The target was L-threonylcarbamoyladenylate synthase from Candidatus Acetothermia bacterium, an enzyme of tRNA modification, although the sequence used may cover only one domain. The site combined a helical face, where hydrophobic side chains lay among glutamates, with a neighboring strand and several loops bearing acidic residues.

Target sequence: MGAYIDLVQSMNVTGSEEEMQVLKESDERVYEALNLLLEMGGTLIFPTDTVYGIGGSPWDERALSLVSRLKGRDASQPFTLHLASLAAIEKFARLNEESRRALERFLPGQFTFILPATDAAPRASVLDGKVGIRVPSNPFFQSIMRKLDRPLFGTSVNRSGEEPLASIDMMIEQFSGVDLLIEGDTVAGVPSTIIDLTVDPPRALRGEIPEGL

Starting minibinder, 70 residues: MIRRIRLGGLTAEQLRRFYKAFKKELPDAKRPRPRVNEDGSFDVYFDVPEGDPLENVVPPDLLPHAEELQ

Modelled complex:
């Protein structure tokens, strides 16, 4: 009985090994840490050319569930797919000549394009047969994620209905259940323009239709 | 009656082998979060019930990497 009680009491002295780990995007350890995280499952906060995103592998059910809970988000809302290249888009979205031209002109960039989904698109990213696609232009995506060539589901780092967070300290405090935070050098702090390419003419759901579309 | 274990200094391949063994033995348990060290190796922390052999979840060649925490 005494040895049992002593053992139970000692278990309450566990350290900070479960804290969110923060790495700068320039840290040479990011590639392998991220590769392992996406392979084995987990969540991260990552920089984009707009705002910080929170997500993981779009097939990681635990990551999807955790992110929805942390944001207080309606589980029926789809998560945008974040891709590192235009070439990756055709796996998850159907393109015609007009949409292909739009994507080639405006991506990588601060746009989310809504497109018809293919059968390969993750269920968590599809609503009414449509998928939202981002190809961010920032170094994290155009370097590390391009080498990995794996999709991320992602959404802004904020509780639903609130402004996206810009402070790393606030993200750590409010989203402590996340496994990894990758700190970017520059994040614009302005959300993406959302364009629905599934209708003719294209419709802006957020922001304005850009010239040349 | 829980023993807290640090499995440290693992390569990515060793960590994958641990996770495979862990999932086989404890399929419903949450996978321990990895933490990358300055030298690029990985640490994981997990709990084992008192009386259970550590060998059930840790491959034999990885046992030297294990340390029971107080």
């Amino acid at each position: 009985m005494g040895a049992y009680i002593d053992l139970v009491q000692s278990m309450n002295v566990t350290g900070s090994e479960e804290e969110m780990q923060v790495l700068k995007e320039s840290d040479e350890r990011v590639y392998e840490a991220l590769n392992l995280l996406l392979e084995m499952g987990g969540t991260l906060i990552f920089p984009t050319d707009t705002v910080y995103g929170i997500g993981g592998s779009p097939w990681d059910e635990r990551a999807l569930s955790l992110v929805s809970r942390l944001k207080g988000r309606d589980a029926s809302q789809p998560f945008t797919l974040h891709l590192a290249s235009l070439a990756a888009i055709e796996k998850f979205a159907r393109l015609n000549e007009e949409s292909r031209r739009a994507l080639e002109r405006f991506l990588p960039g601060q746009f989310t394009f809504i497109l018809p989904a293919t059968d390969a698109a993750p269920r968590a990213s599809v609503l009414d047969g449509k998928v939202g696609i981002r190809v961010p232009s920032n170094p994290f995506f155009q370097s590390i994620m391009r080498k990995l060539d794996r999709p991320l589901f992602g959404t802004s780092v904020n509780r639903s209905g609130e402004e996206p967070l810009a402070s790393i300290d606030m993200m750590i405090e409010q989203f402590s259940g996340v496994d990894l935070l990758i700190e970017g050098d520059t994040v614009a702090g302005v959300p993406s323009t959302i364009i629905d390419l599934t209708v003719d003419p294209p419709r802006a759901l957020r922001g304005e239709i850009p010239e040349g579309l | 009656m829980i023993r807290r274990i640090r499995l440290g200094g693992l390569t990515a391949e060793q960590l994958r082998r641990f996770y495979k063994a862990f999932k086989k033995e404890l399929p419903d348990a949450k996978r321990p979060r990895p933490r990358v060290n300055e030298d690029g190796s990985f640490d994981v922390y997990f709990d084992v019930p008192e009386g259970d052999p550590l060998e059930n979840v840790v491959p034999p060649d990885l046992l030297p990497h294990a340390e029971e925490l107080q």

Binding was never measured, and every structure and outcome described here was computed.

In the starting model, the binder's first helix laid Ala12, Leu15, Arg16 and Tyr19 along the target helix running from Glu32 to Met40, and Phe42 met the same face from the third strand. In the binder's second strand, Val36 paired through its backbone with target Gln21, while Arg33 formed a salt bridge with target Asp179.

## Mutant 1: Ile2

Swapping isoleucine 2 to arginine, in the first strand, gave a design that ranked better and became the current lead. Ile2 had rested against target Met11, whereas Arg2 only grazed target Ser10 and Val13. The binder shifted, bringing Pro34 against target Leu37. Its Arg31 gave up a hydrogen bond to target Gly41 and replaced Arg33 as the salt-bridge partner of target Asp179. The gain probably came from this resettling, since the new arginine touched so little.

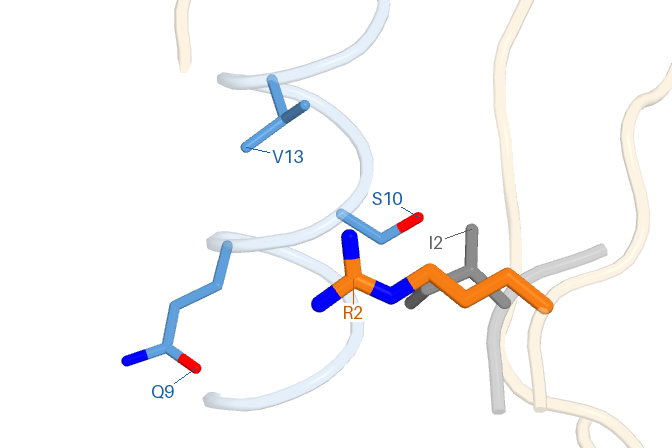
Isoleucine 2 to arginine near target Gln9, Ser10 and Val13, with the old binder overlaid on the new pose, the old side chain gray, the new one orange and target residues blue. Only one of the repeated predictions is pictured each time, with dashes for its possible hydrogen bonds; the text follows the consensus of the predictions, so the two can differ.

## Mutant 2: Glu25

Changing glutamate 25 to lysine left the ranking about the same. Neither residue at this first-helix position made lasting contact with the target, which may explain why a charge reversal mattered so little.

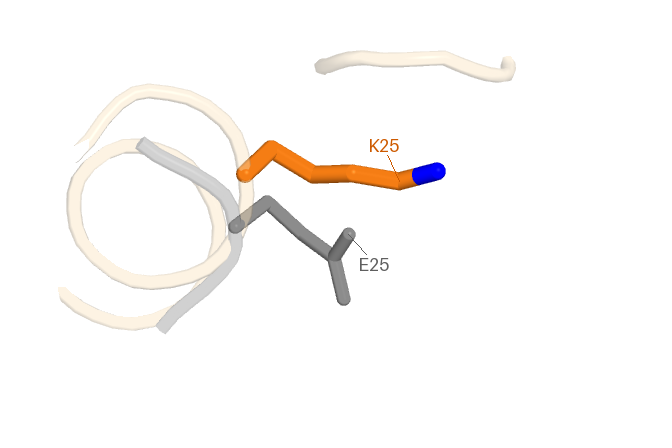
Glutamate 25 to lysine, with no target residue near enough to draw.

## Mutant 3: Pro49

The swap of proline 49 to leucine, in the third strand, ranked level with the current lead. The binder shifted, and leucine reached target Asp6 where proline had no stable partner. A hydrocarbon side chain has little to offer a charged carboxylate, so the contact was probably of little value.

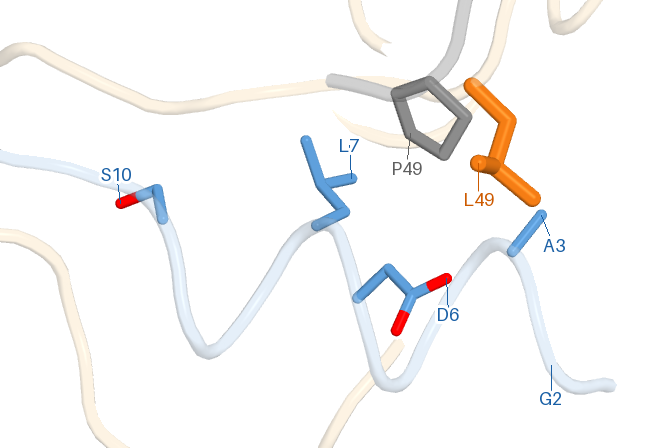
Proline 49 to leucine, near target Asp6, Leu7 and Ser10.

## Mutant 4: Val36

With the swap of valine 36 to proline, the modelled interface deteriorated sharply. In the current lead, this second-strand valine made backbone hydrogen bonds to target Gln21 and Arg29 and nestled against Leu23 and Arg29. The mutant could not be placed reliably on the target. Proline lacks an amide hydrogen and restricts the backbone, so it probably disrupted the strand pairing.

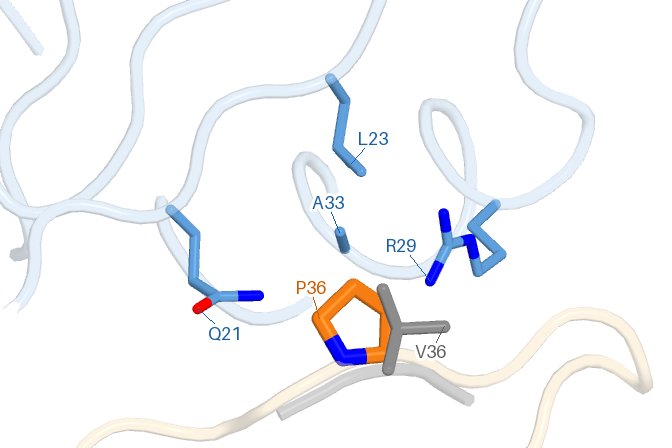
Valine 36 to proline, among target Gln21, Leu23, Arg29 and Ala33.

## Mutant 5: Asp28

Changing aspartate 28 to glutamine made no appreciable difference to the ranking. This loop aspartate had only brushed target Arg62, and glutamine found no lasting partner. Any attraction between the opposite charges had apparently contributed little.

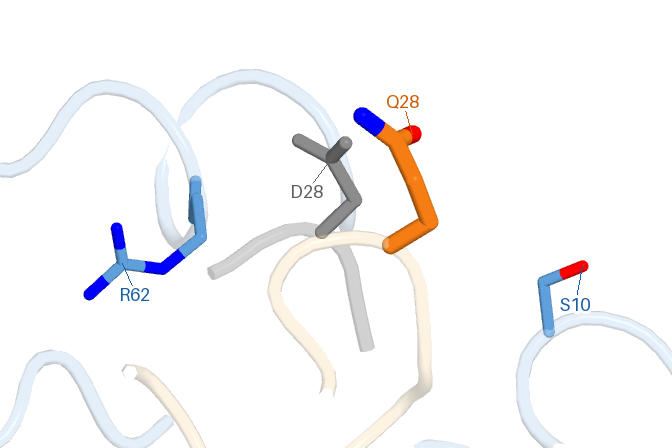
Aspartate 28 to glutamine, with target Ser10 and Arg62.

## Mutant 6: Val36

The valine 36 to histidine mutant was predicted to bind far more weakly. Valine's strand pairing and its contacts with target Leu23 and Arg29 gave way to an uncertain binding arrangement. Histidine can make ordinary backbone hydrogen bonds, which suggested that the side chain mattered too: a larger, polar ring may not fit here.

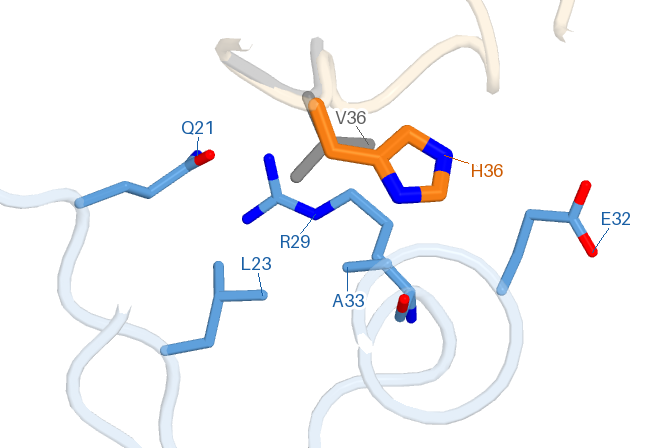
Valine 36 to histidine, among target Gln21, Leu23, Arg29, Glu32 and Ala33.

## Mutant 7: Asp28

Lengthening aspartate 28 to glutamate left the modelled interface about as good as before. The swap kept the charge and traded a faint contact with target Arg62 for one with target Gln9. As with glutamine, the result implied that this loop side chain carried little of the interface.

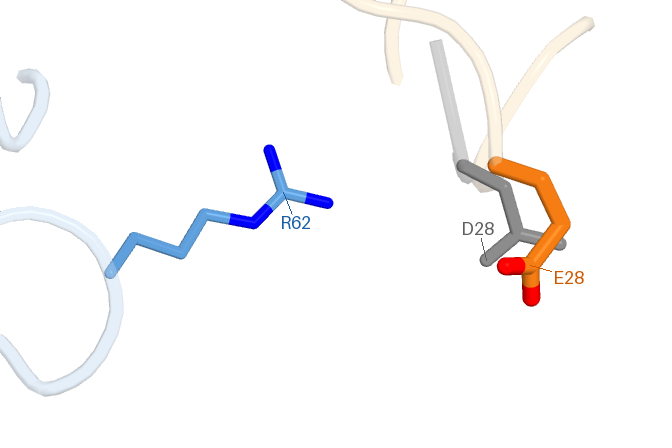
Aspartate 28 to glutamate, beside target Arg62.

## Mutant 8: Pro27

The proline 27 to tryptophan mutant ranked on a par with the current lead. The loop lost proline's backbone hydrogen bond to target Arg62, and the large ring found no steady partner. As the binder shifted, Leu15 reached target Met40 and Val36 reached target Ala33, but Pro34 left target Leu37. Gains and losses may have cancelled.

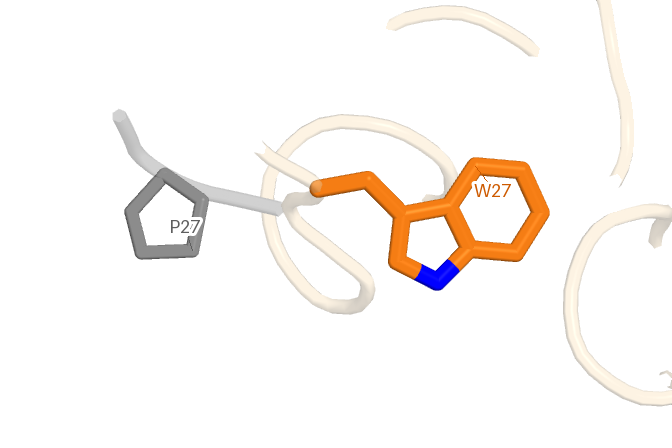
Proline 27 to tryptophan, with the old binder overlaid on the new pose and no target residue within drawing range.

## Mutant 9: Tyr45

Swapping tyrosine 45 to phenylalanine, in the third strand, left predicted binding essentially unchanged. Tyrosine had leaned on target Glu18, which phenylalanine only skimmed after the binder moved. Neither the hydroxyl nor the closer contact seemed essential.

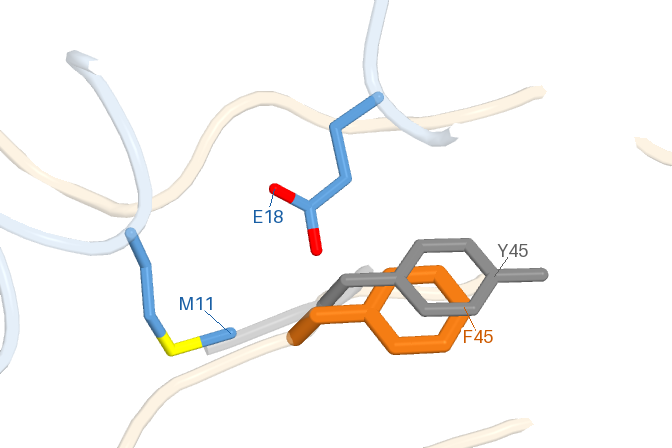
Tyrosine 45 to phenylalanine, with target Met11 and Glu18.

## Mutant 10: Val36

Changing valine 36 to lysine produced a design that ranked far worse. Where valine had held to target Gln21, Leu23 and Arg29, no dependable complex emerged. Lysine would put a long, positive side chain beside a leucine and a like-charged arginine. Together with proline and histidine, it pointed to a need for a compact, hydrophobic residue suited to a strand.

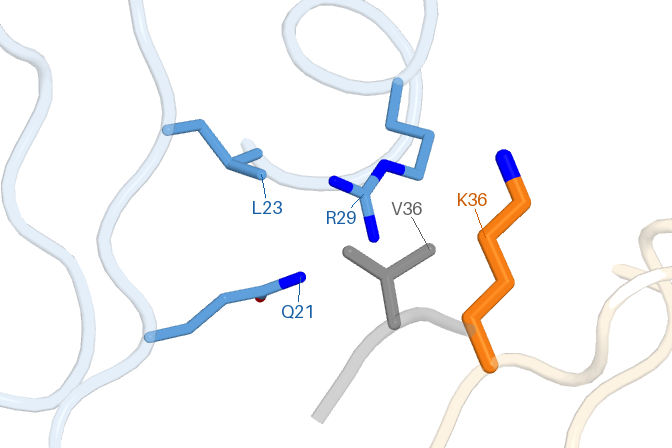
Valine 36 to lysine, among target Gln21, Leu23 and Arg29.

## Mutant 11: Phe42

The modelled interface deteriorated greatly on swapping phenylalanine 42 to leucine. From the third strand, the ring had spanned target Glu32, Ala33 and Leu36, but leucine reached only Leu36. The binder shifted, separating Ala12 from target Glu32 and Val36 from target Leu23, and a new contact between Pro59 and target Tyr4 did not compensate. Hydrophobicity alone seemed insufficient, and the broad ring probably helped seat its neighbors.

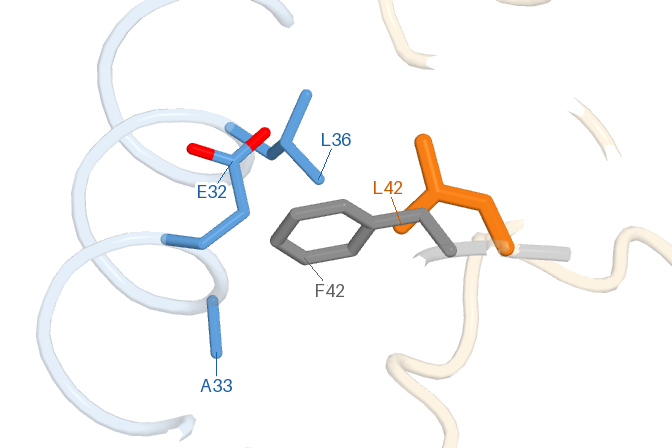
Phenylalanine 42 to leucine, facing target Glu32, Ala33 and Leu36.

## Mutant 12: Pro49

The proline 49 to phenylalanine mutant ranked much like the current lead. As leucine had, the ring gave this otherwise unengaged position a contact with target Asp6. Elsewhere, binder Arg31 regained its hydrogen bond to target Gly41, while Arg4 lost a salt bridge to target Glu18 and Pro34 left target Leu37. Hydrophobic bulk beside the aspartate again brought no net benefit.

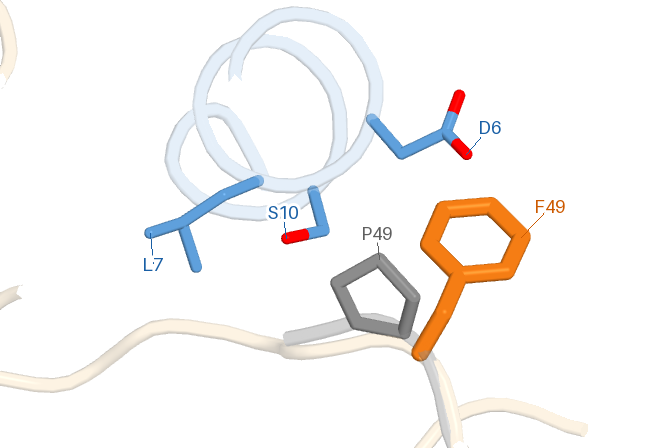
Proline 49 to phenylalanine, near target Asp6, Leu7 and Ser10.

## Mutant 13: Tyr19

The tyrosine 19 to histidine mutant was predicted to bind far more tightly and became the current lead, with Arg2 retained. Both rings lay against target Met40 from the first helix, so the direct contact did not explain the gain. The binder shifted, however: Leu15 also reached Met40, and Arg31 settled against target Gly41 and hydrogen-bonded to its backbone. Hydrogen bonds from binder Arg33 to target Glu19 and Ser176, and from Val36 to target Arg29, were lost. The smaller ring may have let the helix and following loop sit more snugly.

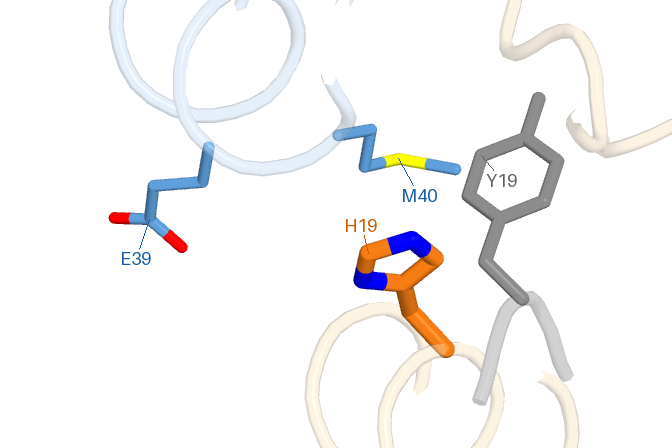
Tyrosine 19 to histidine, beside target Glu39 and Met40.

## Mutant 14: Arg4

Swapping arginine 4 to aspartate, in the first strand, left the ranking about equal to that of the new lead. Arginine had lain along target Glu17 in a salt bridge, whereas aspartate made no stable contact. Salt bridges exposed to water often contribute little, which may have been the case here.

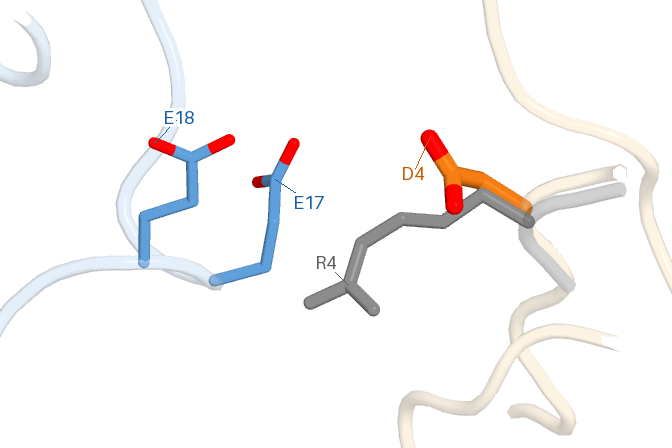
Arginine 4 to aspartate, with target Glu17 and Glu18.

## Mutant 15: Arg31

The swap of arginine 31 to asparagine ranked worse. The loop arginine had stretched across target Gly41 and Gly42, hydrogen-bonding to the Gly41 backbone and pairing with Asp179. Asparagine merely grazed target Arg62. The binder's first helix also rearranged its contacts, with His19 gaining a hydrogen bond to target Glu39 and Ala12 leaving target Glu32. A short, neutral side chain apparently could not replace arginine's reach and charge.

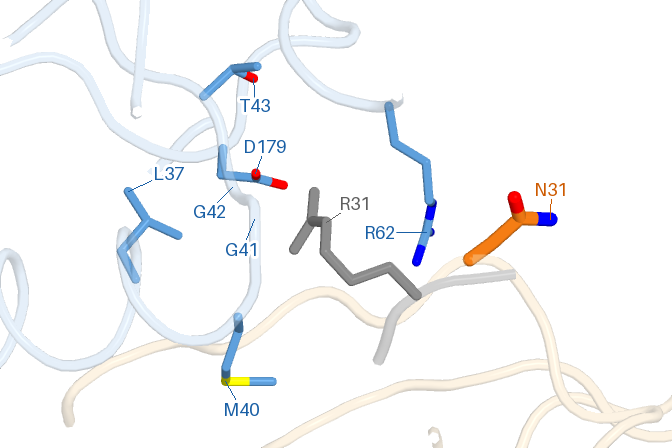
Arginine 31 to asparagine, near target Gly41, Gly42, Arg62 and Asp179.

## Mutant 16: Gly40

Predicted binding held steady on changing glycine 40 to serine. Both residues made only glancing contact with target Arg29 from the third strand, so there seemed to be room for a small side chain but no reward for it.

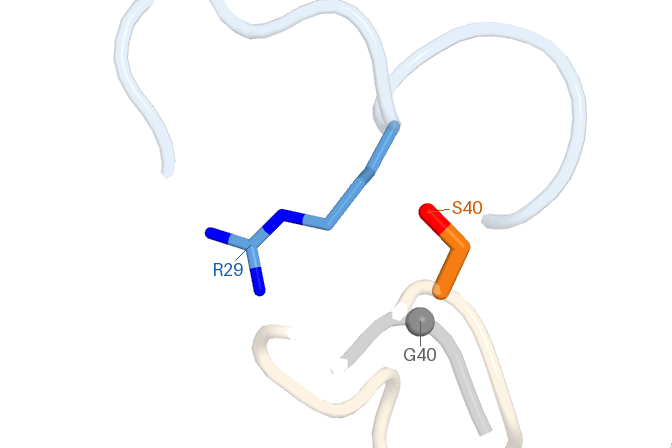
Glycine 40 to serine, beside target Arg29.

## Mutant 17: Asp43

The aspartate 43 to asparagine mutant ranked about the same as the current lead. Neither residue engaged the target. Side chains alternate direction along a strand, so this neighbor of binder Phe42 probably pointed away from the target helix.

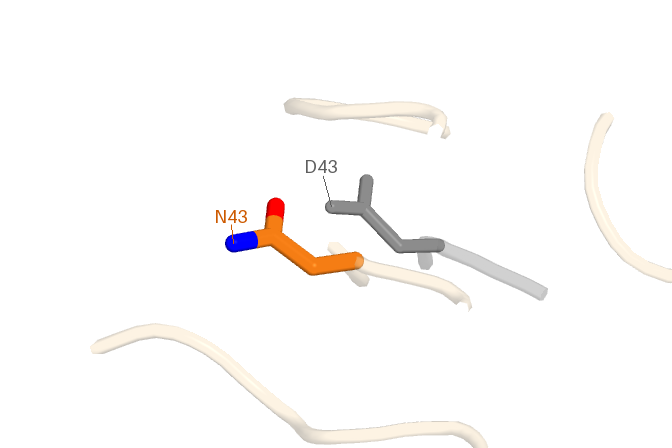
Aspartate 43 to asparagine, with no target residue close enough to show.

## The final design and its lessons

The best design overall was mutant 13, combining isoleucine 2 to arginine with tyrosine 19 to histidine. No other swap was carried forward. It ranked far better than the start, and its interface was predicted with confidence.

Final sequence: MRRRIRLGGLTAEQLRRFHKAFKKELPDAKRPRPRVNEDGSFDVYFDVPEGDPLENVVPPDLLPHAEELQ

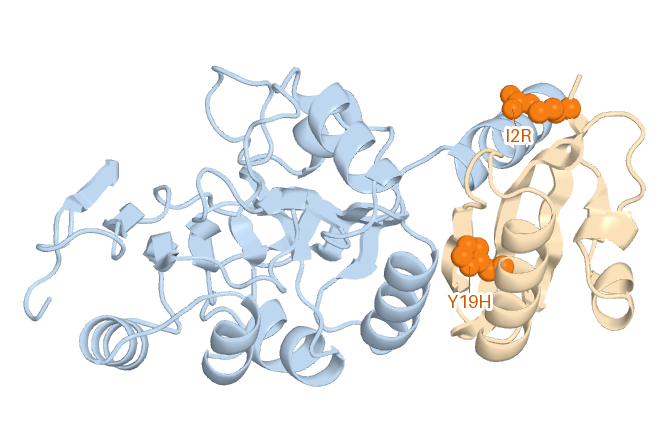
The final complex, with the target pale blue, the binder pale orange and the changed side chains, Arg2 and His19, as orange spheres.

The predictions favored a binder that engaged the target's strand and helix together. At binder position 36, they favored compact, hydrophobic valine, pairing with target Gln21 and resting against Leu23. At position 42, they favored an aromatic ring spanning target Glu32, Ala33 and Leu36. Histidine was preferred to tyrosine at position 19, beside target Met40, and position 31 called for a long, positive side chain reaching target Gly41 and Asp179. Arginine at position 2 helped, probably indirectly. Binder Arg16 and Arg33 also formed salt bridges in the final model, but no swap tested them.

The changes to avoid, by these predictions, were proline or a larger polar residue at position 36, leucine in place of the ring at 42, and a short, neutral residue at 31. Altering peripheral charges or adding hydrophobic bulk at the rim brought no predicted advantage.